Engineer: The target is the post-transcriptional regulator from Salisediminibacterium halotolerans, possibly a single domain of it, and the binder is a minibinder.
Target sequence: MGSHLIQINPYDKRMSIKIEGLFSEHDWTELLQSYKDNRSLISPQSYNIELDCLSFPLQSDYQWHLLERCYNFFNSESFQQISFITNQSKQHIDHSFRHAALNEQFANLQWREV
Starting binder sequence: NEEELEEELERIYEESYELAEEVLEMSDEELEEFAEENGINVEFLKLLVGFAREGNYYAFMSLADMFYNVLLFQFLDQQ

Predicted structure:
Amino acid sequence: MGSHLIQINPYDKRMSIKIEGLFSEHDWTELLQSYKDNRSLISPQSYNIELDCLSFPLQSDYQWHLLERCYNFFNSESFQQISFITNQSKQHIDHSFRHAALNEQFANLQWREV
Amino acid sequence: NEEELEEELERIYEESYELAEEVLEMSDEELEEFAEENGINVEFLKLLVGFAREGNYYAFMSLADMFYNVLLFQFLDQQ
């Protein structure tokens, strides 16, 4: 069962989203509703967004697909910088995150390993 | 109710793919108007459309994924 937490730090100009567990489409709609409410308080063009994936199991194609949805959506929202925080190796990311070549062209995503 | 939500999500999913196909036929001017009307980053939209026109399957999927969320936002606004 998936859950999320969204926090805004106006001093750092950062929106932080933590996602946990195995998401259903219902969990995704709840995340989007929460994001919509928080987004109304900021201008994404002036903000960075950070997605904390440390408790988000990347064991299925569906969970990797949800990260690709995040990438596409956050880029469509014009955030200045997108960061995904992960415990996945660079090799696993390069094999499983299918939009890596597009990121090189747009250059708007950083993966932060812990 | 959950059954009604799942039916709407399925409908939105299908519409996102139709929209992804539709934007591949738009001129640059039409894409600019579309992006402005829907609050979409125009440079990212044009990048995806350009790659999708060349047959890049992942770029087409990215268009559909992006439109799914845009349409879902619109649906949630109506609630």
The structures and the binding effects discussed here all come from computation; none has been measured.

Engineer: The starting design is the current lead. The first substitution is S62G, in the binder's helix 4. What does the serine do, and what happens without it?

Analyst: S62 hydrogen-bonds to N72 and H99 of the target. Even so, S62G is predicted to improve binding, and it becomes the current lead. G62 has only slight contact with those two residues. Probably the small, polar side chain costs more in this tight spot than its hydrogen bonds return.

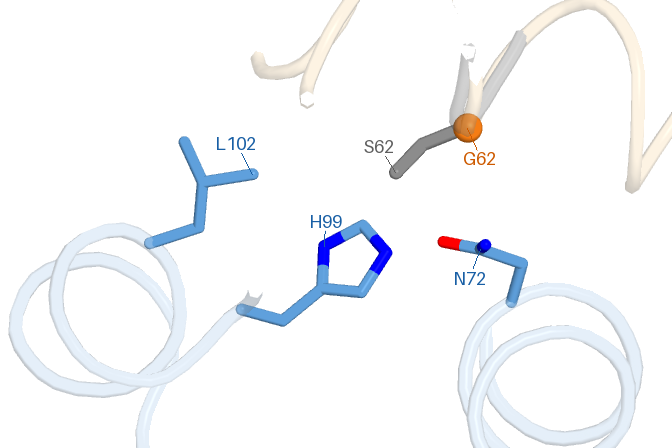
Close-up of S62G, with the old residue in gray, the new one in orange and target residues N72, H99 and L102 in blue. Here and below, any dashes link polar atoms that lie close in one sampled model; the text counts only contacts that most of the models share.

Engineer: The next step makes two substitutions together, F44Y in helix 3 and N69V in helix 4. What were those residues touching?

Analyst: F44 lies against Y71, N72, N75 and F106 of the target. N69 hydrogen-bonds to the target's W28 and also touches L32 and F73. The pair scores above the current lead in the prediction and replaces it. Y44 now hydrogen-bonds to N72 while keeping N75 and F106, and V69 rests on L32 and F73. The binder's Y58 also gains a backbone hydrogen bond to H99. A nonpolar valine plausibly suits L32 and F73, and tyrosine adds polarity beside N72, but this step can't say which substitution matters more.

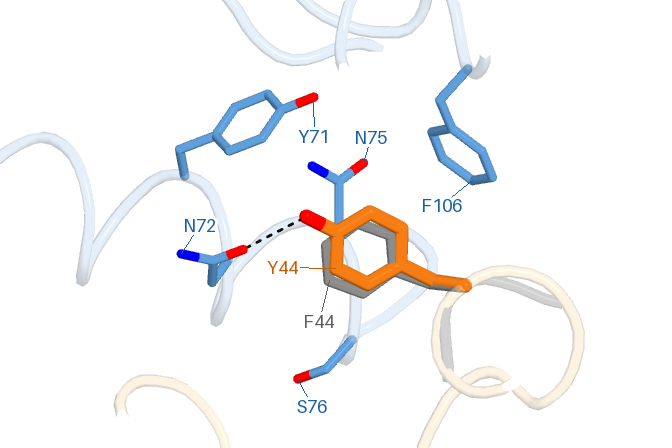
Close-up of F44Y, with target residues Y71, N72, N75, S76 and F106.

Engineer: Now M66N, also in helix 4. What is the methionine's role?

Analyst: M66 sits against S76 of the target. Replacing it is expected to reduce affinity severely, so the current lead stays. The model no longer places the binder with any confidence, which leaves no new contacts to read. One inference is that this position needs a nonpolar side chain, which asparagine doesn't supply.

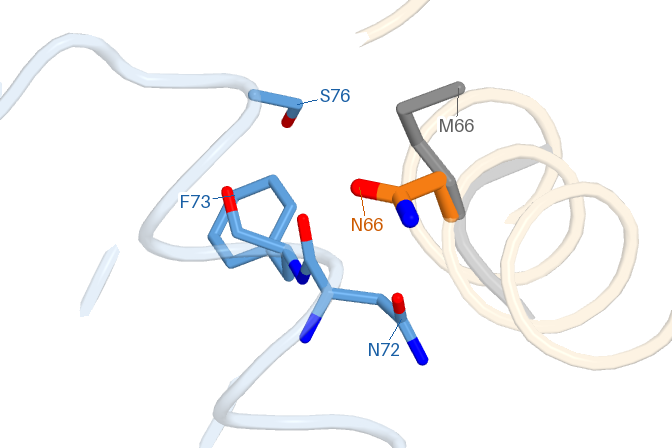
Close-up of M66N, laid onto the earlier design's pose, with target residues N72, F73 and S76.

Engineer: What if Y44F and G62S are made together, restoring the starting residues at both positions?

Analyst: In the current lead, Y44 hydrogen-bonds to N72 and touches N75 and F106, while G62 makes only light contact with N72 and H99. The double substitution comes out far behind in the prediction and is dropped. Again there is no trustworthy placement. Y44F removes a hydroxyl and G62S puts a side chain back into a tight spot; either could contribute, and this step doesn't separate them.

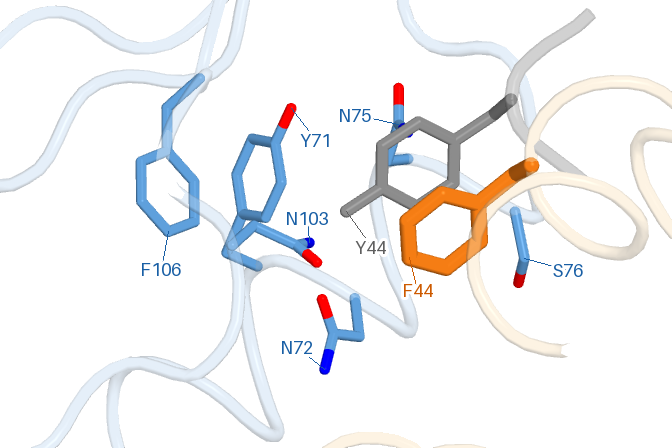
Close-up of Y44F, with target residues Y71, N72, N75, S76, N103 and F106.

Engineer: Another pair: G62A and V69Y, both in helix 4.

Analyst: G62 is the light contact near N72 and H99, and V69 covers the target's L32 and F73. Together the substitutions score far below the current lead in the prediction, which is kept. A62 touches its neighbors as lightly as glycine did, but Y69 keeps F73 and loses L32. Elsewhere, Y58 loses its backbone hydrogen bond to H99 and D65 loses its hydrogen bond to H65, while N41 gains contact with S78 and L48 with L102. The bulkier tyrosine may disturb the fit, though alanine's share is unknown.

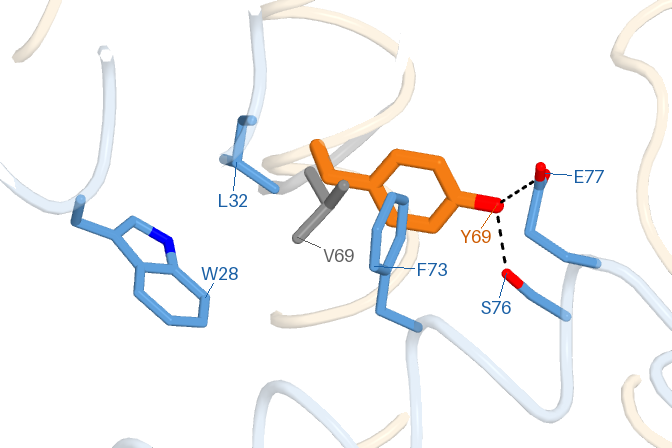
Close-up of V69Y, with target residues W28, L32, F73, S76 and E77.

Engineer: Next is N41I, in a loop. What does the asparagine hold?

Analyst: N41 pairs backbone to backbone with S76 of the target, touches that residue, and hydrogen-bonds to S78. With isoleucine, binding is predicted to be badly impaired, and the current lead stands. No reliable pose emerges. Isoleucine's side chain can't hydrogen-bond, so it probably suits this polar stretch poorly.

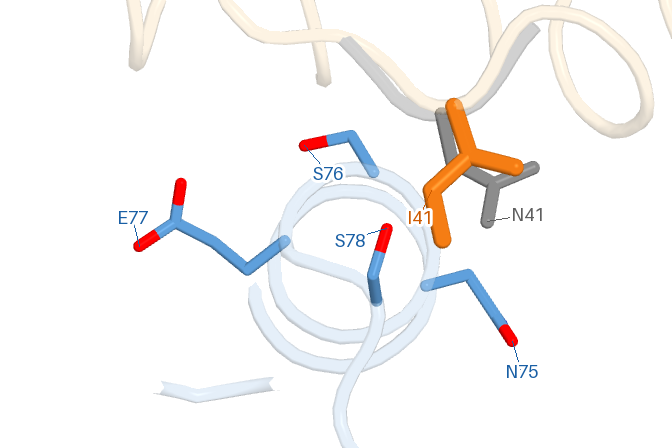
Close-up of N41I, laid onto the earlier design's pose, with target residues N75, S76, E77 and S78.

Engineer: And F73D, toward the end of helix 4?

Analyst: The binder's F73 touches L32, Y35 and the target's own F73. Swapping it for aspartate leaves predicted affinity about level with the current lead, so the substitution isn't carried forward. D73 gives up those contacts and forms a salt bridge with K36. D65 also reaches N72, and V69 reaches R69. The likely reading is a trade, with opposite charges making up for lost nonpolar contact.

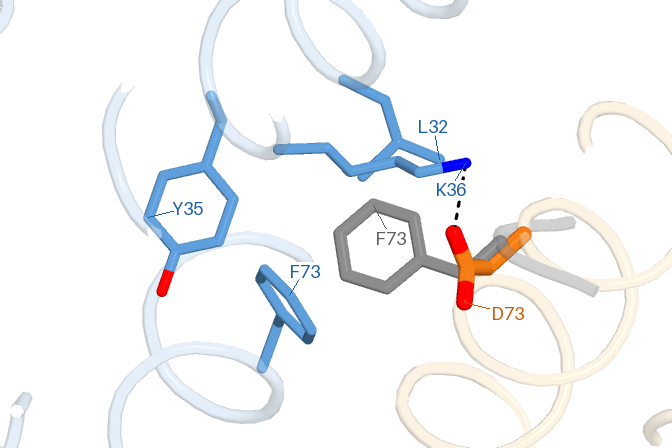
Close-up of F73D, with target residues L32, Y35, K36 and F73.

Engineer: A59N is the next step. Does that alanine touch anything?

Analyst: Only lightly: A59, in helix 4, grazes L102 of the target. Yet asparagine there is expected to reduce affinity drastically, and the current lead is unchanged. The model has no dependable placement for this variant. Asparagine is larger and more polar than alanine, a plausible problem beside a leucine, though so slight a contact doesn't by itself explain so large a drop.

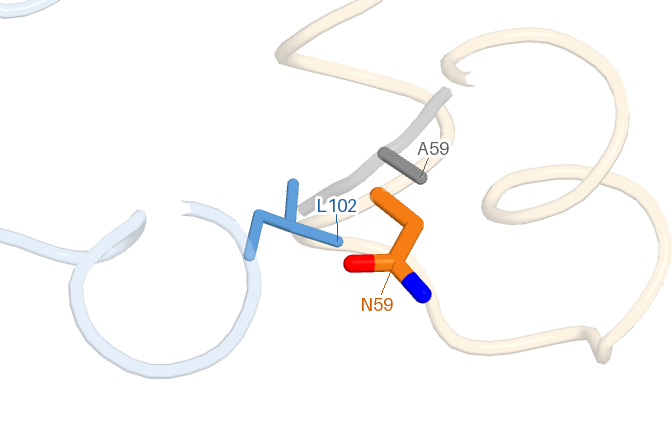
Close-up of A59N, laid onto the earlier design's pose, with target residue L102.

Engineer: Back to position 62, with G62H on its own. Could a larger side chain use N72 and H99?

Analyst: Glycine makes only faint contact with them, so there is something to gain on paper. In the prediction, however, G62H falls far behind the current lead and is set aside. H62 does hydrogen-bond to both N72 and H99, and it touches L102 as well. V69 also reaches R69, but Y58 loses its backbone hydrogen bond to H99. The added bulk probably costs more than the new contacts give back.

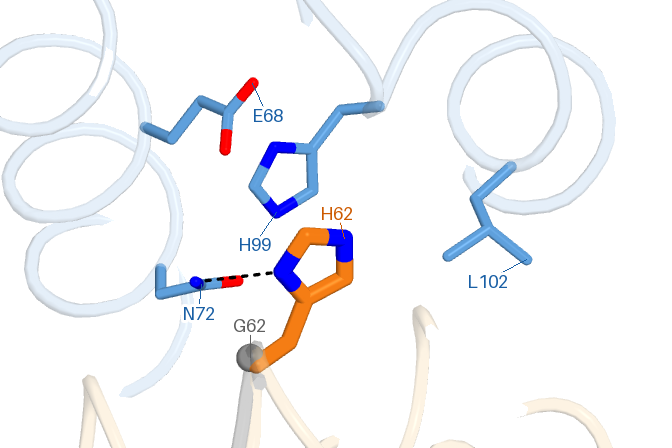
Close-up of G62H, with target residues E68, N72, H99 and L102.

Engineer: Then G62I together with V69G, which moves bulk from one position to the other?

Analyst: G62 is again the light contact by N72 and H99, and V69 the one resting on L32 and F73. This pair is predicted to impair binding, plainly though less drastically than G62H, and the current lead remains. I62 touches H99 and L102 and makes a backbone hydrogen bond to N72, while G69 only grazes L32 and F73. Y44 gains a hydrogen bond to H99, N41 touches S78 and L76 touches L32, but Y58 loses its backbone bond to H99 and D77 its salt bridge with K36. Bulk at 62 and lost nonpolar cover at 69 may both hurt; their shares can't be split.

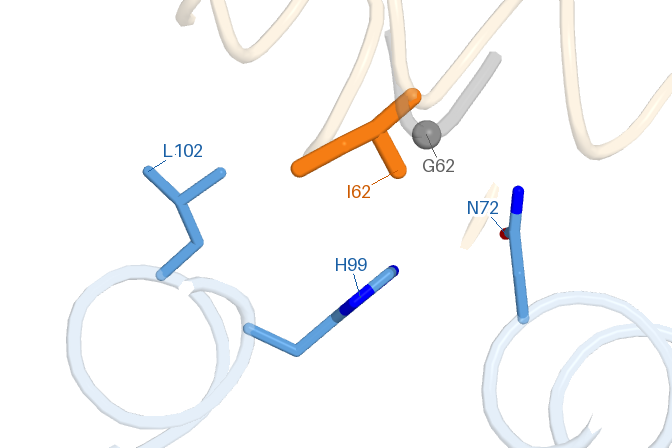
Close-up of G62I, with target residues N72, H99 and L102.

Engineer: What about D65V, in the same helix?

Analyst: D65 hydrogen-bonds to the target's H65 and lies against R69. Valine there scores far below the current lead in the prediction, so aspartate stays. No pose can be trusted. Valine has neither the negative charge that suits R69 nor a side chain able to hydrogen-bond with H65, which probably accounts for much of the loss.

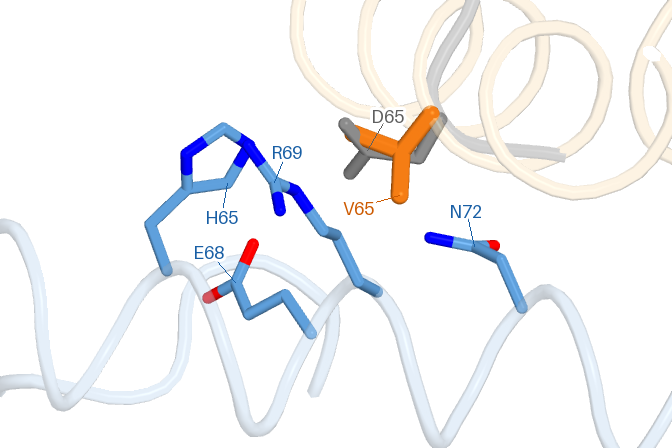
Close-up of D65V, laid onto the earlier design's pose, with target residues H65, E68, R69 and N72.

Engineer: Now helix 3, with F51Q.

Analyst: F51 covers L102 and Q105 of the target. The substitution makes almost no difference to predicted binding, and the current lead is retained. Q51 still touches L102 but not Q105. Glutamine is polar yet long enough to keep some contact, so this position may not depend on an aromatic ring.

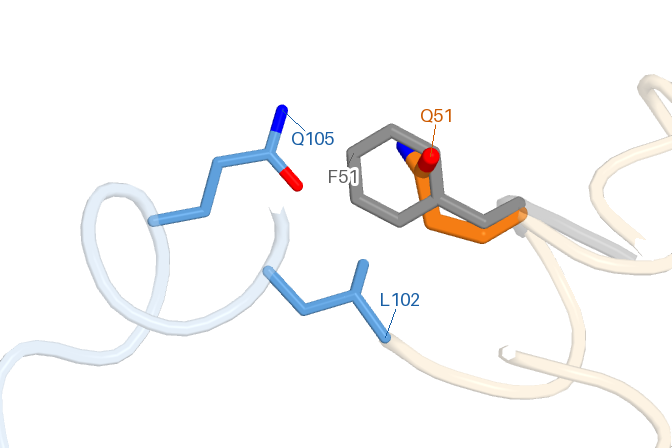
Close-up of F51Q, with target residues L102 and Q105.

Engineer: Position 73 again, this time F73M?

Analyst: The phenylalanine being replaced touches L32, Y35 and F73 of the target. Methionine comes out ahead in the prediction and gives a new current lead. M73 keeps L32 and F73 and exchanges Y35 for K36. Nearby, V69 also reaches R69, and L76 reaches L32. A flexible, nonpolar side chain probably adapts well to this mixed surface.

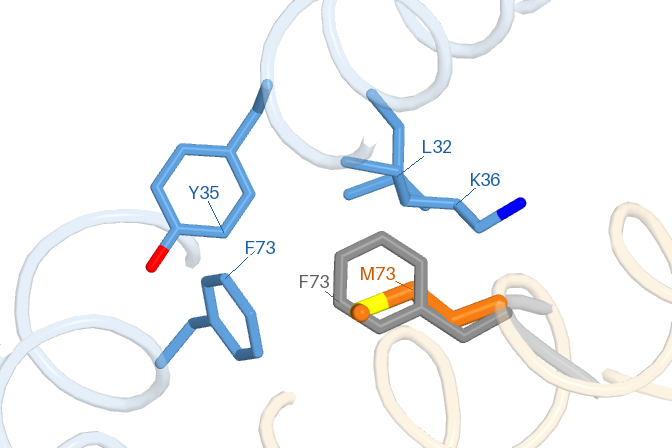
Close-up of F73M, with target residues L32, Y35, K36 and F73.

Engineer: With M73 in place, the next substitution is Y68F. It removes just a hydroxyl.

Analyst: Y68, in helix 4, hydrogen-bonds to E25 of the target and lies against R69. Phenylalanine is expected to weaken affinity greatly, so the current lead keeps its tyrosine. The variant has no credible pose. Losing the hydroxyl removes the means to hydrogen-bond with E25, a likely factor, though perhaps not enough to explain the whole drop.

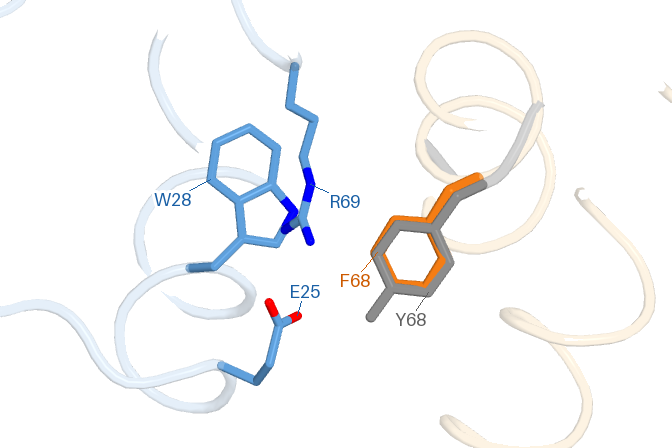
Close-up of Y68F, laid onto the earlier design's pose, with target residues E25, W28 and R69.

Engineer: Y44F appeared earlier alongside G62S. What does it do alone?

Analyst: Y44 hydrogen-bonds to N72 and touches N75 and F106. By itself, Y44F is predicted to bind about as well as the current lead, which isn't replaced. F44 loses the hydrogen bond but touches Y71 as well as N72, N75 and F106; M73 loses its contact with L32. The aromatic ring seems to matter more here than the hydroxyl. That casts suspicion on G62S in the earlier pair, although the background has since changed at position 73.

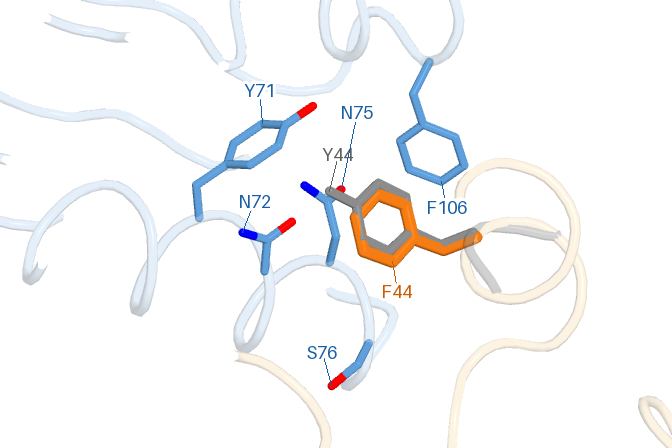
Close-up of Y44F, with target residues Y71, N72, N75, S76 and F106.

Engineer: And L47F, also in helix 3?

Analyst: L47 rests on F106 of the target. Phenylalanine brings no real change in predicted affinity, and leucine is kept. F47 spreads over L102 and Q105 as well as F106, yet the wider contact earns nothing visible. Both side chains are nonpolar, which may be what counts here.

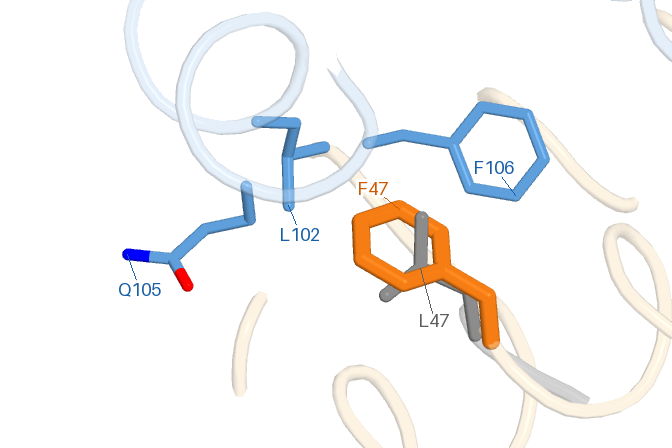
Close-up of L47F, with target residues L102, Q105 and F106.

Engineer: That was the last step. Which design finishes best?

Analyst: The current lead, carrying S62G, F44Y, N69V and F73M. It is predicted to bind far better than the starting design, with a confidently modelled interface.
Final binder sequence: NEEELEEELERIYEESYELAEEVLEMSDEELEEFAEENGINVEYLKLLVGFAREGNYYAFMGLADMFYVVLLMQFLDQQ

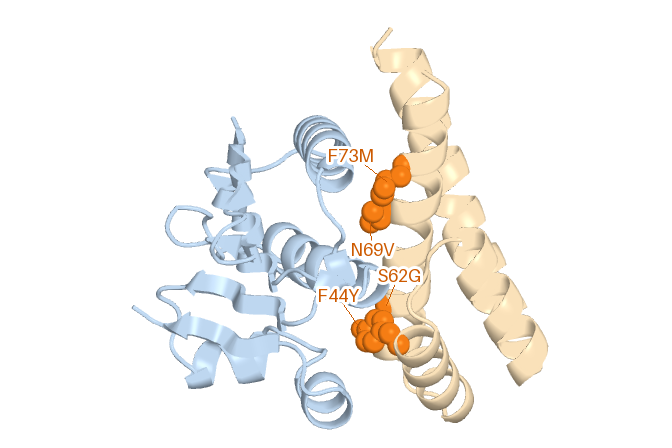
The whole final complex, with the target in pale blue, the binder in pale orange, and the side chains that differ from the start as orange spheres.

Engineer: So what does this target want from a binder?

Analyst: Helix 4 carries most of the interface, helped by helix 3 and the loop at N41. Near the target's N72 and H99, the predictions favor glycine at 62. Serine and histidine look worse there, and alanine and isoleucine fared badly too, though only alongside changes at 69. Contacts gained at that position don't translate into better predicted binding.

Against L32 and F73, position 69 favors valine. Tyrosine and glycine both did poorly, but never alone, and valine itself arrived together with Y44. Position 73 favors flexible, nonpolar methionine; phenylalanine and aspartate come out about level with each other, the latter by pairing with K36.

Polar partners matter at the edges. The predictions favor keeping D65 for H65 and R69, Y68 for E25, and N41 for S76 and S78. M66 should stay nonpolar and A59 small, though each of these five positions was tested with only one replacement. Helix 3 is more forgiving: tyrosine or phenylalanine serves at 44, leucine or phenylalanine at 47, and phenylalanine or glutamine at 51.

What to avoid, then, is bulk at 62, a polar side chain at 66, and the loss of hydrogen-bonding groups at 41, 65 and 68.